Scientist: How does a small helical protein grip a surface that mixes greasy aromatic rings with polar groups needing hydrogen bond partners? That is the problem at this site on a thioredoxin-dependent peroxiredoxin from unclassified Euryarchaeota.

The target sequence is: MVEVGEKAPDFTLLSDEGKPVTLSKEVGHGPVVLSFYVFDFSSVCQGQLCAMRDAMGDLQAAGAKVFGISTDGHHSHRAFRQQNQISYPLLSDWNKQASRAYGVLYERLGEFNLQGVSKRSVFVLDRHGVVRYKWVTEDSKIPPDAKRVLEEVKKLAA

The starting minibinder, 64 residues long, is: SLERRLEELDEIMYRINVRMGKVAAKLYDEGEDEELDKLLDELRERMEEYMQKYMEVKEEIENQ

Colleague: The binder lays its first helix across the target, from His75 and Ser76 to Phe39 and Phe41, while its second helix rests against the target's Trp94. Every structure and every effect on binding here is a computational prediction, with nothing measured. Each variant is compared with the parent sequence, meaning the best design up to that point.

Scientist: Take Tyr14→Phe + Asp37→Glu + Arg44→Glu. The binder's Tyr14, on the first helix, lies against target His75 and Arg78, while the other two, on the second, graze target Asn113. Is this expected to be a better binder?

Colleague: No, it is predicted to be far poorer. No reliable bound arrangement emerges, so the contacts cannot show which change is responsible.

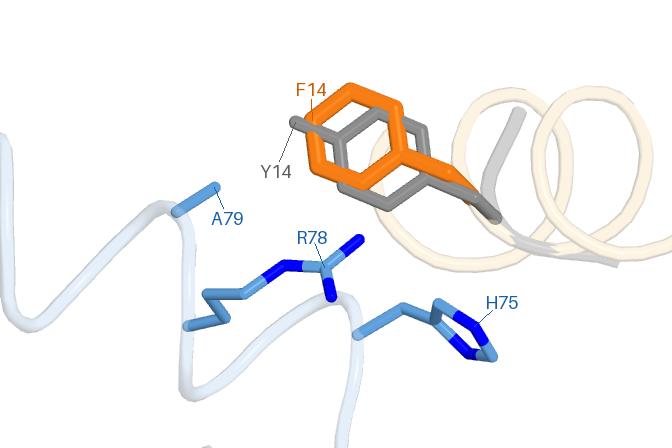
Tyr14→Phe is shown with the old side chain in gray, the new one in orange, and target His75, Arg78 and Ala79 in blue. Throughout, dashed lines are the polar contacts of just the one model drawn; the text follows the consensus of the predictions, so the two can differ.

Scientist: In Lys22→Arg + Ala25→Met + Glu32→Asp, the original lysine and alanine both touch target Phe41, and the loop glutamate touches target Phe112. What is the expected affinity change?

Colleague: A large decrease, with no dependable placement on the target. Methionine may crowd a spot that suits alanine, but its effect is not isolated.

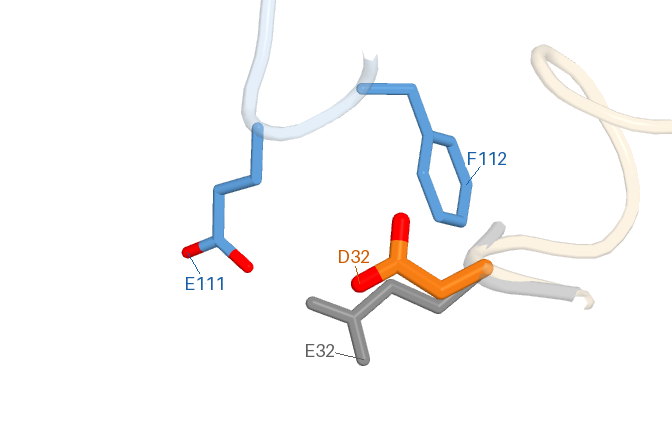
Glu32→Asp, laid onto the parent's pose, appears beside target Glu111 and Phe112.

Scientist: Tyr14→Phe + Arg19→Gln + Glu45→Ala alters the tyrosine by target His75 and Arg78, plus a residue on each helix with no lasting target contact. Is it a stronger or weaker candidate?

Colleague: Much weaker, by prediction, and its position on the target is uncertain. Charges outside an interface can help stabilize helices, though nothing here establishes that as the cause.

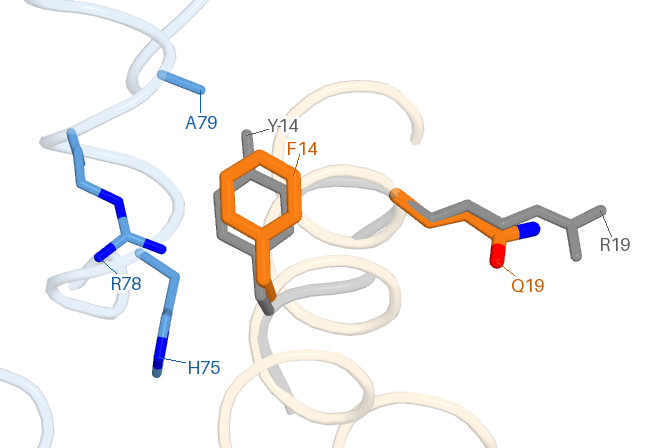
Tyr14→Phe + Arg19→Gln is shown with target His75, Arg78 and Ala79.

Scientist: Is Leu27→Gly + Asp33→Ala + Arg44→Tyr predicted to be a poorer binder? The leucine meets target Leu114, while the aspartate and arginine only brush target Phe112 and Asn113, respectively.

Colleague: Yes, far poorer as modelled, with no convincing complex. Glycine removes a hydrophobic side chain and tends to loosen a helix, which could contribute alongside the other changes.

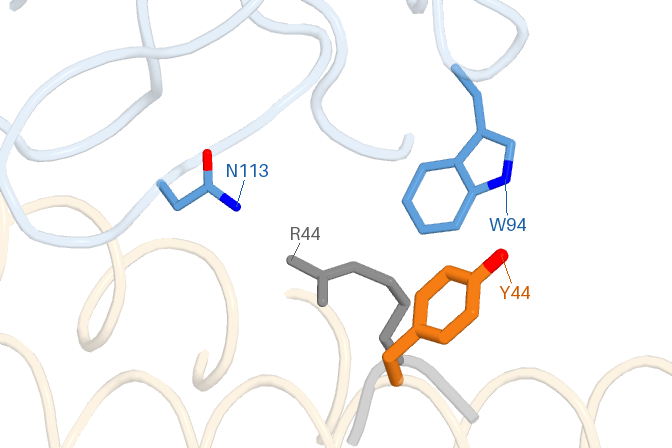
Arg44→Tyr is shown near target Trp94 and Asn113.

Scientist: The binder's loop residue Glu32 touches target Phe112 but sits near the like charge of target Glu111. Is Glu32→Pro alone expected to make a better binder?

Colleague: No, the two are predicted to be on par. Proline keeps the contact with target Phe112, and binder Tyr14 now reaches target Ala79. The charge repulsion presumably costs little, and the parent sequence stays.

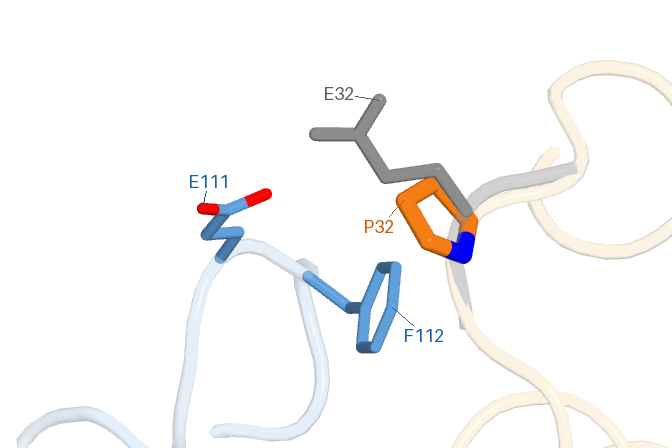
Glu32→Pro is shown beside target Glu111 and Phe112.

Scientist: What affinity change is expected from Tyr14→Phe by itself, on the ring that meets target His75 and Arg78?

Colleague: A decrease. Phenylalanine touches both of the same target residues, so the contacts do not explain it. The hydroxyl seems to help in this particular parent, although it has no evident hydrogen bond to the target.

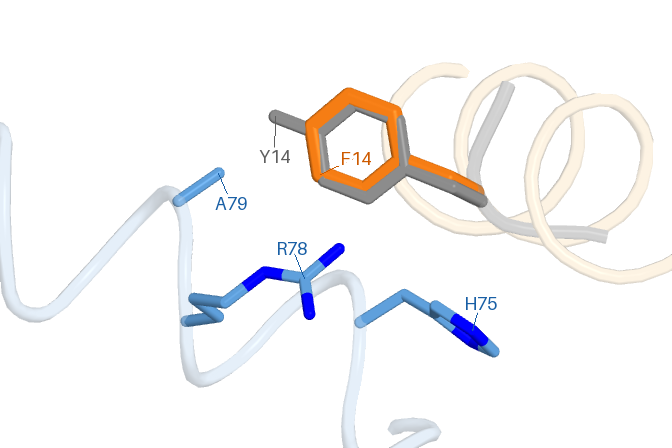
Tyr14→Phe appears with target His75, Arg78 and Ala79.

Scientist: Glu42→Ala replaces a second-helix residue that makes no persistent contact with the target. Stronger or weaker?

Colleague: Neither; the prediction is equivalent binding. Alanine also stays clear of the target, and since it suits a helix, it probably disturbs little.

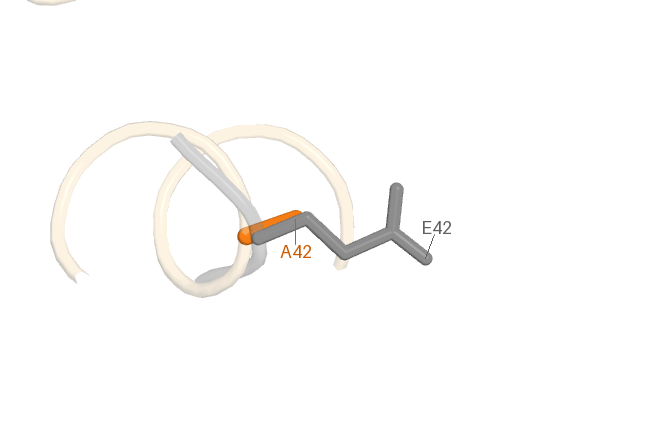
Glu42→Ala is shown with no target residue close enough to draw.

Scientist: Consider Asp10→Arg + Asn17→Tyr + Met47→Tyr. The aspartate hydrogen bonds to target His75, the asparagine to the backbone of target His75 and Ser76, and the methionine leans on target Trp94. Is this variant poorer?

Colleague: Yes, its computed binding is far poorer, and it finds no trustworthy pose. A bulky tyrosine is unlikely to reproduce the small amide's backbone bonds, but any of the three changes could be at fault.

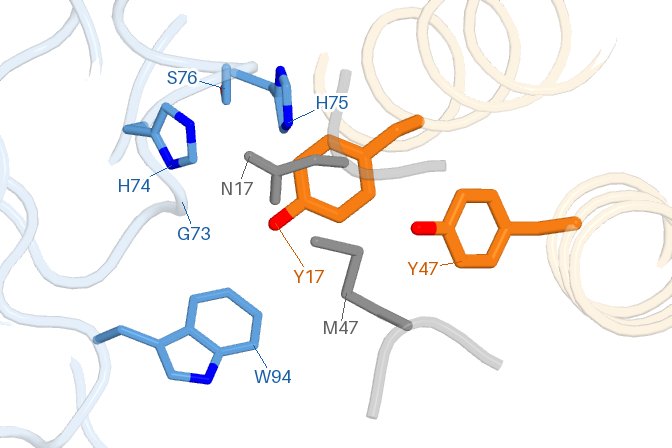
Asn17→Tyr + Met47→Tyr is shown with target Gly73, His74, His75, Ser76 and Trp94.

Scientist: Is Tyr28→Gln + Gly31→Leu + Asp33→Met predicted to bind better? The tyrosine nestles among target Phe39, Ser42, Leu109 and Lys141 and hydrogen bonds to target Ser140. The two loop residues skim target Phe112.

Colleague: No, it is predicted to bind much worse, without a well-defined complex. Losing such a well-surrounded ring is a plausible cause, though replacing the glycine could also strain the loop.

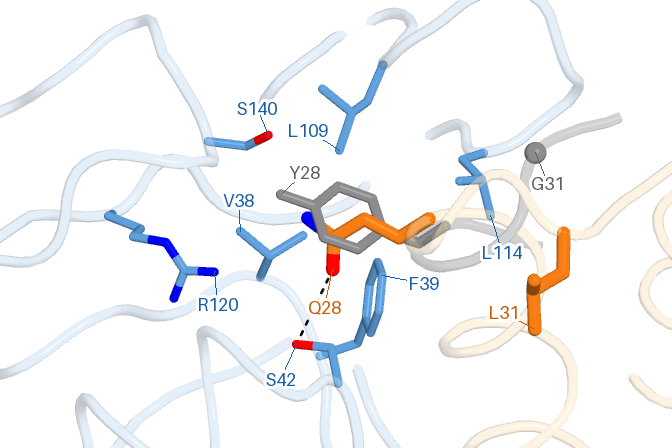
Tyr28→Gln + Gly31→Leu appears among target residues including Phe39, Ser42, Leu109 and Ser140.

Scientist: Tyr14→Glu puts an acid where the ring touches target His75 and Arg78. What happens to the predicted affinity?

Colleague: It is expected to fall. Glutamate still contacts target His75 and forms a salt bridge with target Arg78. An exposed charge pair competes with water, so it may not repay the loss of tyrosine.

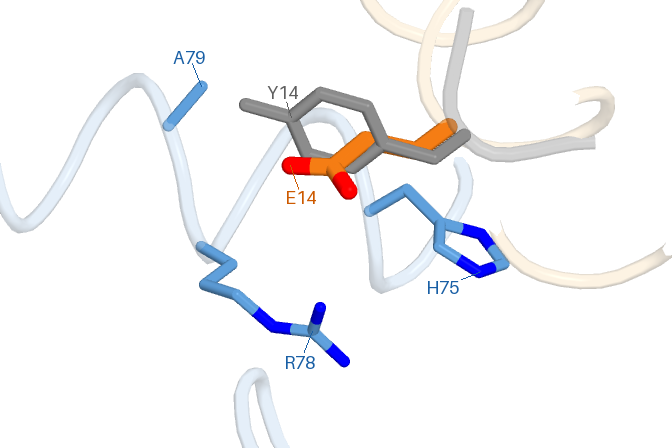
Tyr14→Glu is shown with target His75, Arg78 and Ala79.

Scientist: Gly21→Ser adds a side chain on the first helix, where glycine scarcely reaches target Asp40, Phe41 and Ser76. Is that a stronger or weaker candidate?

Colleague: Stronger, the prediction suggests. Serine fits against target Phe41 and hydrogen bonds to target Asp72 and Ser76, while binder Tyr14 picks up target Ala79. The small hydroxyl side chain probably fills a gap and satisfies the polar groups lining it. This variant becomes the parent sequence.

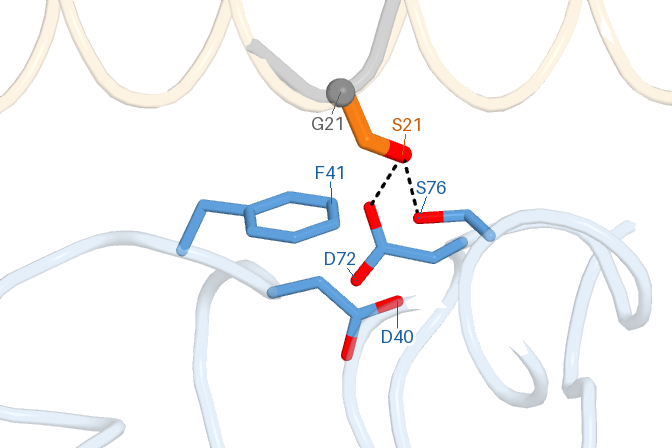
Gly21→Ser is shown with target Asp40, Phe41, Asp72 and Ser76.

Scientist: Is Tyr14→Phe + Met47→Phe + Glu56→Ala poorer than that new parent? The tyrosine touches target His75, Arg78 and Ala79, the methionine touches target Trp94, and the glutamate has no regular target partner.

Colleague: No, it is modelled as equivalent, and is not kept. Both phenylalanines preserve those contacts. Binder Arg44 gains target Asn113, while binder Met51 loses target Trp94. Gains and losses may cancel, or the tyrosine hydroxyl may matter less in this background.

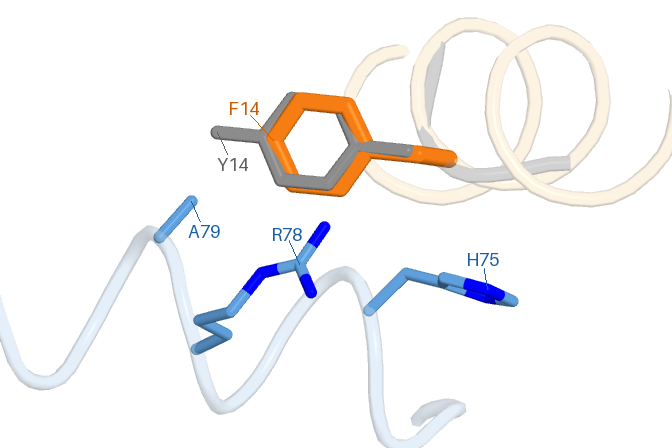
Tyr14→Phe is drawn beside target His75, Arg78 and Ala79.

Scientist: Glu11→Asp + Tyr14→Phe + Arg15→Pro lies entirely in the first helix. Of the old residues, only the tyrosine steadily touches the target, at His75, Arg78 and Ala79. Is this expected to be a better binder?

Colleague: Yes, it is predicted to be better, and all three changes join Ser21 in the parent sequence. Binder Phe14 keeps only target His75, and the aspartate and proline make no lasting contact. On the second helix, however, binder Met51 and Tyr54 now meet target His74, the tyrosine with a hydrogen bond. Proline often bends a helix and might shift how the binder sits, but no single change can take the credit.

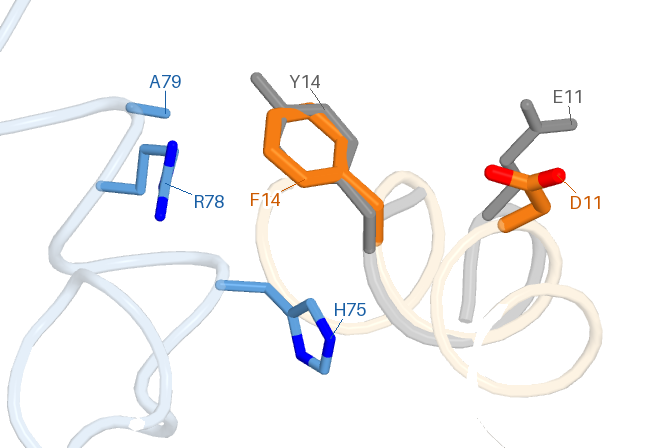
Tyr14→Phe + Glu11→Asp is shown with target His75, Arg78 and Ala79.

Scientist: In Ala24→Trp + Leu40→Tyr + Tyr54→Asn, the original alanine rests on target Phe39, the leucine grazes target Leu114, and the tyrosine bonds to target His74. What is the expected affinity change?

Colleague: A large decrease. Tryptophan reaches target Phe39, Leu114 and Val117, but neither of the other new residues holds on to the target. Binder Asn17 loses its packing against target Ser76, and binder Tyr28 loses target Ser42 and a backbone hydrogen bond to target Ser140. The big ring may wedge the first helix away while the second loses an anchor.

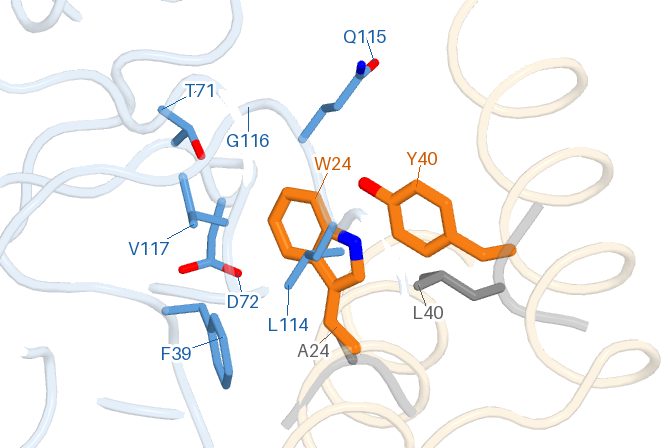
Ala24→Trp + Leu40→Tyr appears with target residues including Phe39, Leu114 and Val117.

Scientist: Gln52→Arg adds a charge on the second helix, where glutamine has no consistent target contact. Stronger or weaker?

Colleague: Neither, according to the prediction. Arginine finds no steady partner on the target either, which probably explains the tie.

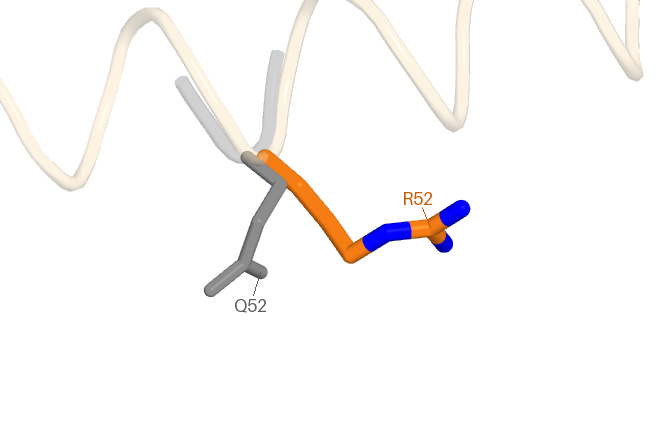
Gln52→Arg is shown with no target residue near enough to include.

Scientist: In the current parent, binder Glu32 still lies against target Phe112 and near target Glu111. Is Glu32→Pro predicted to make a poorer binder here?

Colleague: No, its computed binding is equivalent, so glutamate stays. Proline retains target Phe112, and binder Tyr28 adds a contact with target Leu114. Again, removing the like charge seems to matter little.

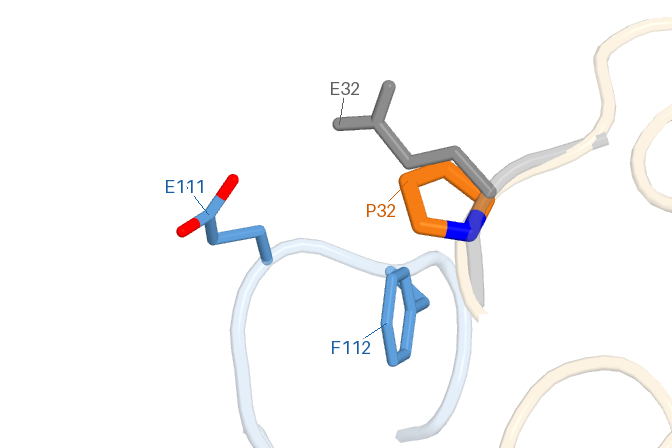
Glu32→Pro is drawn with target Glu111 and Phe112.

Scientist: Which design is best overall?

Colleague: The one carrying Glu11→Asp + Tyr14→Phe + Arg15→Pro + Gly21→Ser. It is predicted to bind far better than the starting design, with a confidently modelled interface.

Its sequence is: SLERRLEELDDIMFPINVRMSKVAAKLYDEGEDEELDKLLDELRERMEEYMQKYMEVKEEIENQ

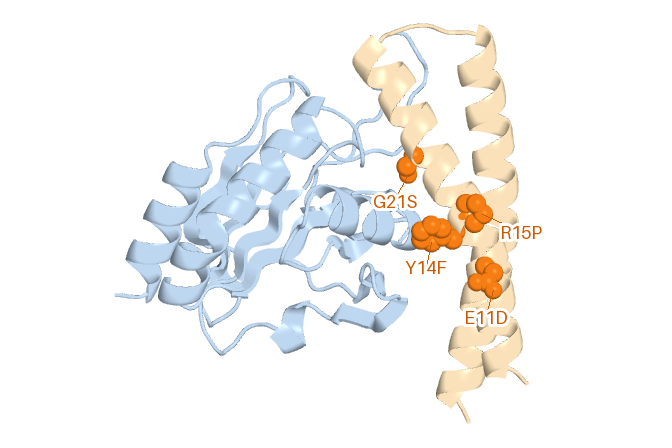
The whole final complex shows the target in pale blue and the binder in pale orange, with side chains that differ from the start as orange spheres.

Scientist: So what does this target want from a binder?

Colleague: The predictions favor compact polar side chains facing its polar patch. The clearest evidence is binder Ser21, which bonds to target Asp72 and Ser76 and helps as a lone change. Binder Asp10 and Asn17 supply further hydrogen bonds around target His75.

Around target Phe39 and Phe41, the favored design keeps small alanines at binder positions 24 and 25, with Tyr28 providing both a ring and a hydrogen bond. Binder Met20, Met47 and Met51 cover target Trp94, and binder Tyr54 engages target His74. These preferences are inferred from contacts and combined changes, so they are less certain.

Binder position 14 depends on context: tyrosine is preferred in the starting design, yet phenylalanine belongs to the best one. The lone changes at binder positions 32, 42 and 52 bring no predicted gain. The predictions argue against combinations that put bulk at binder positions 17, 24 or 25, or strip away its Leu27, Tyr28 or Tyr54. They favor adding a contact where it fits while leaving the existing anchors in place.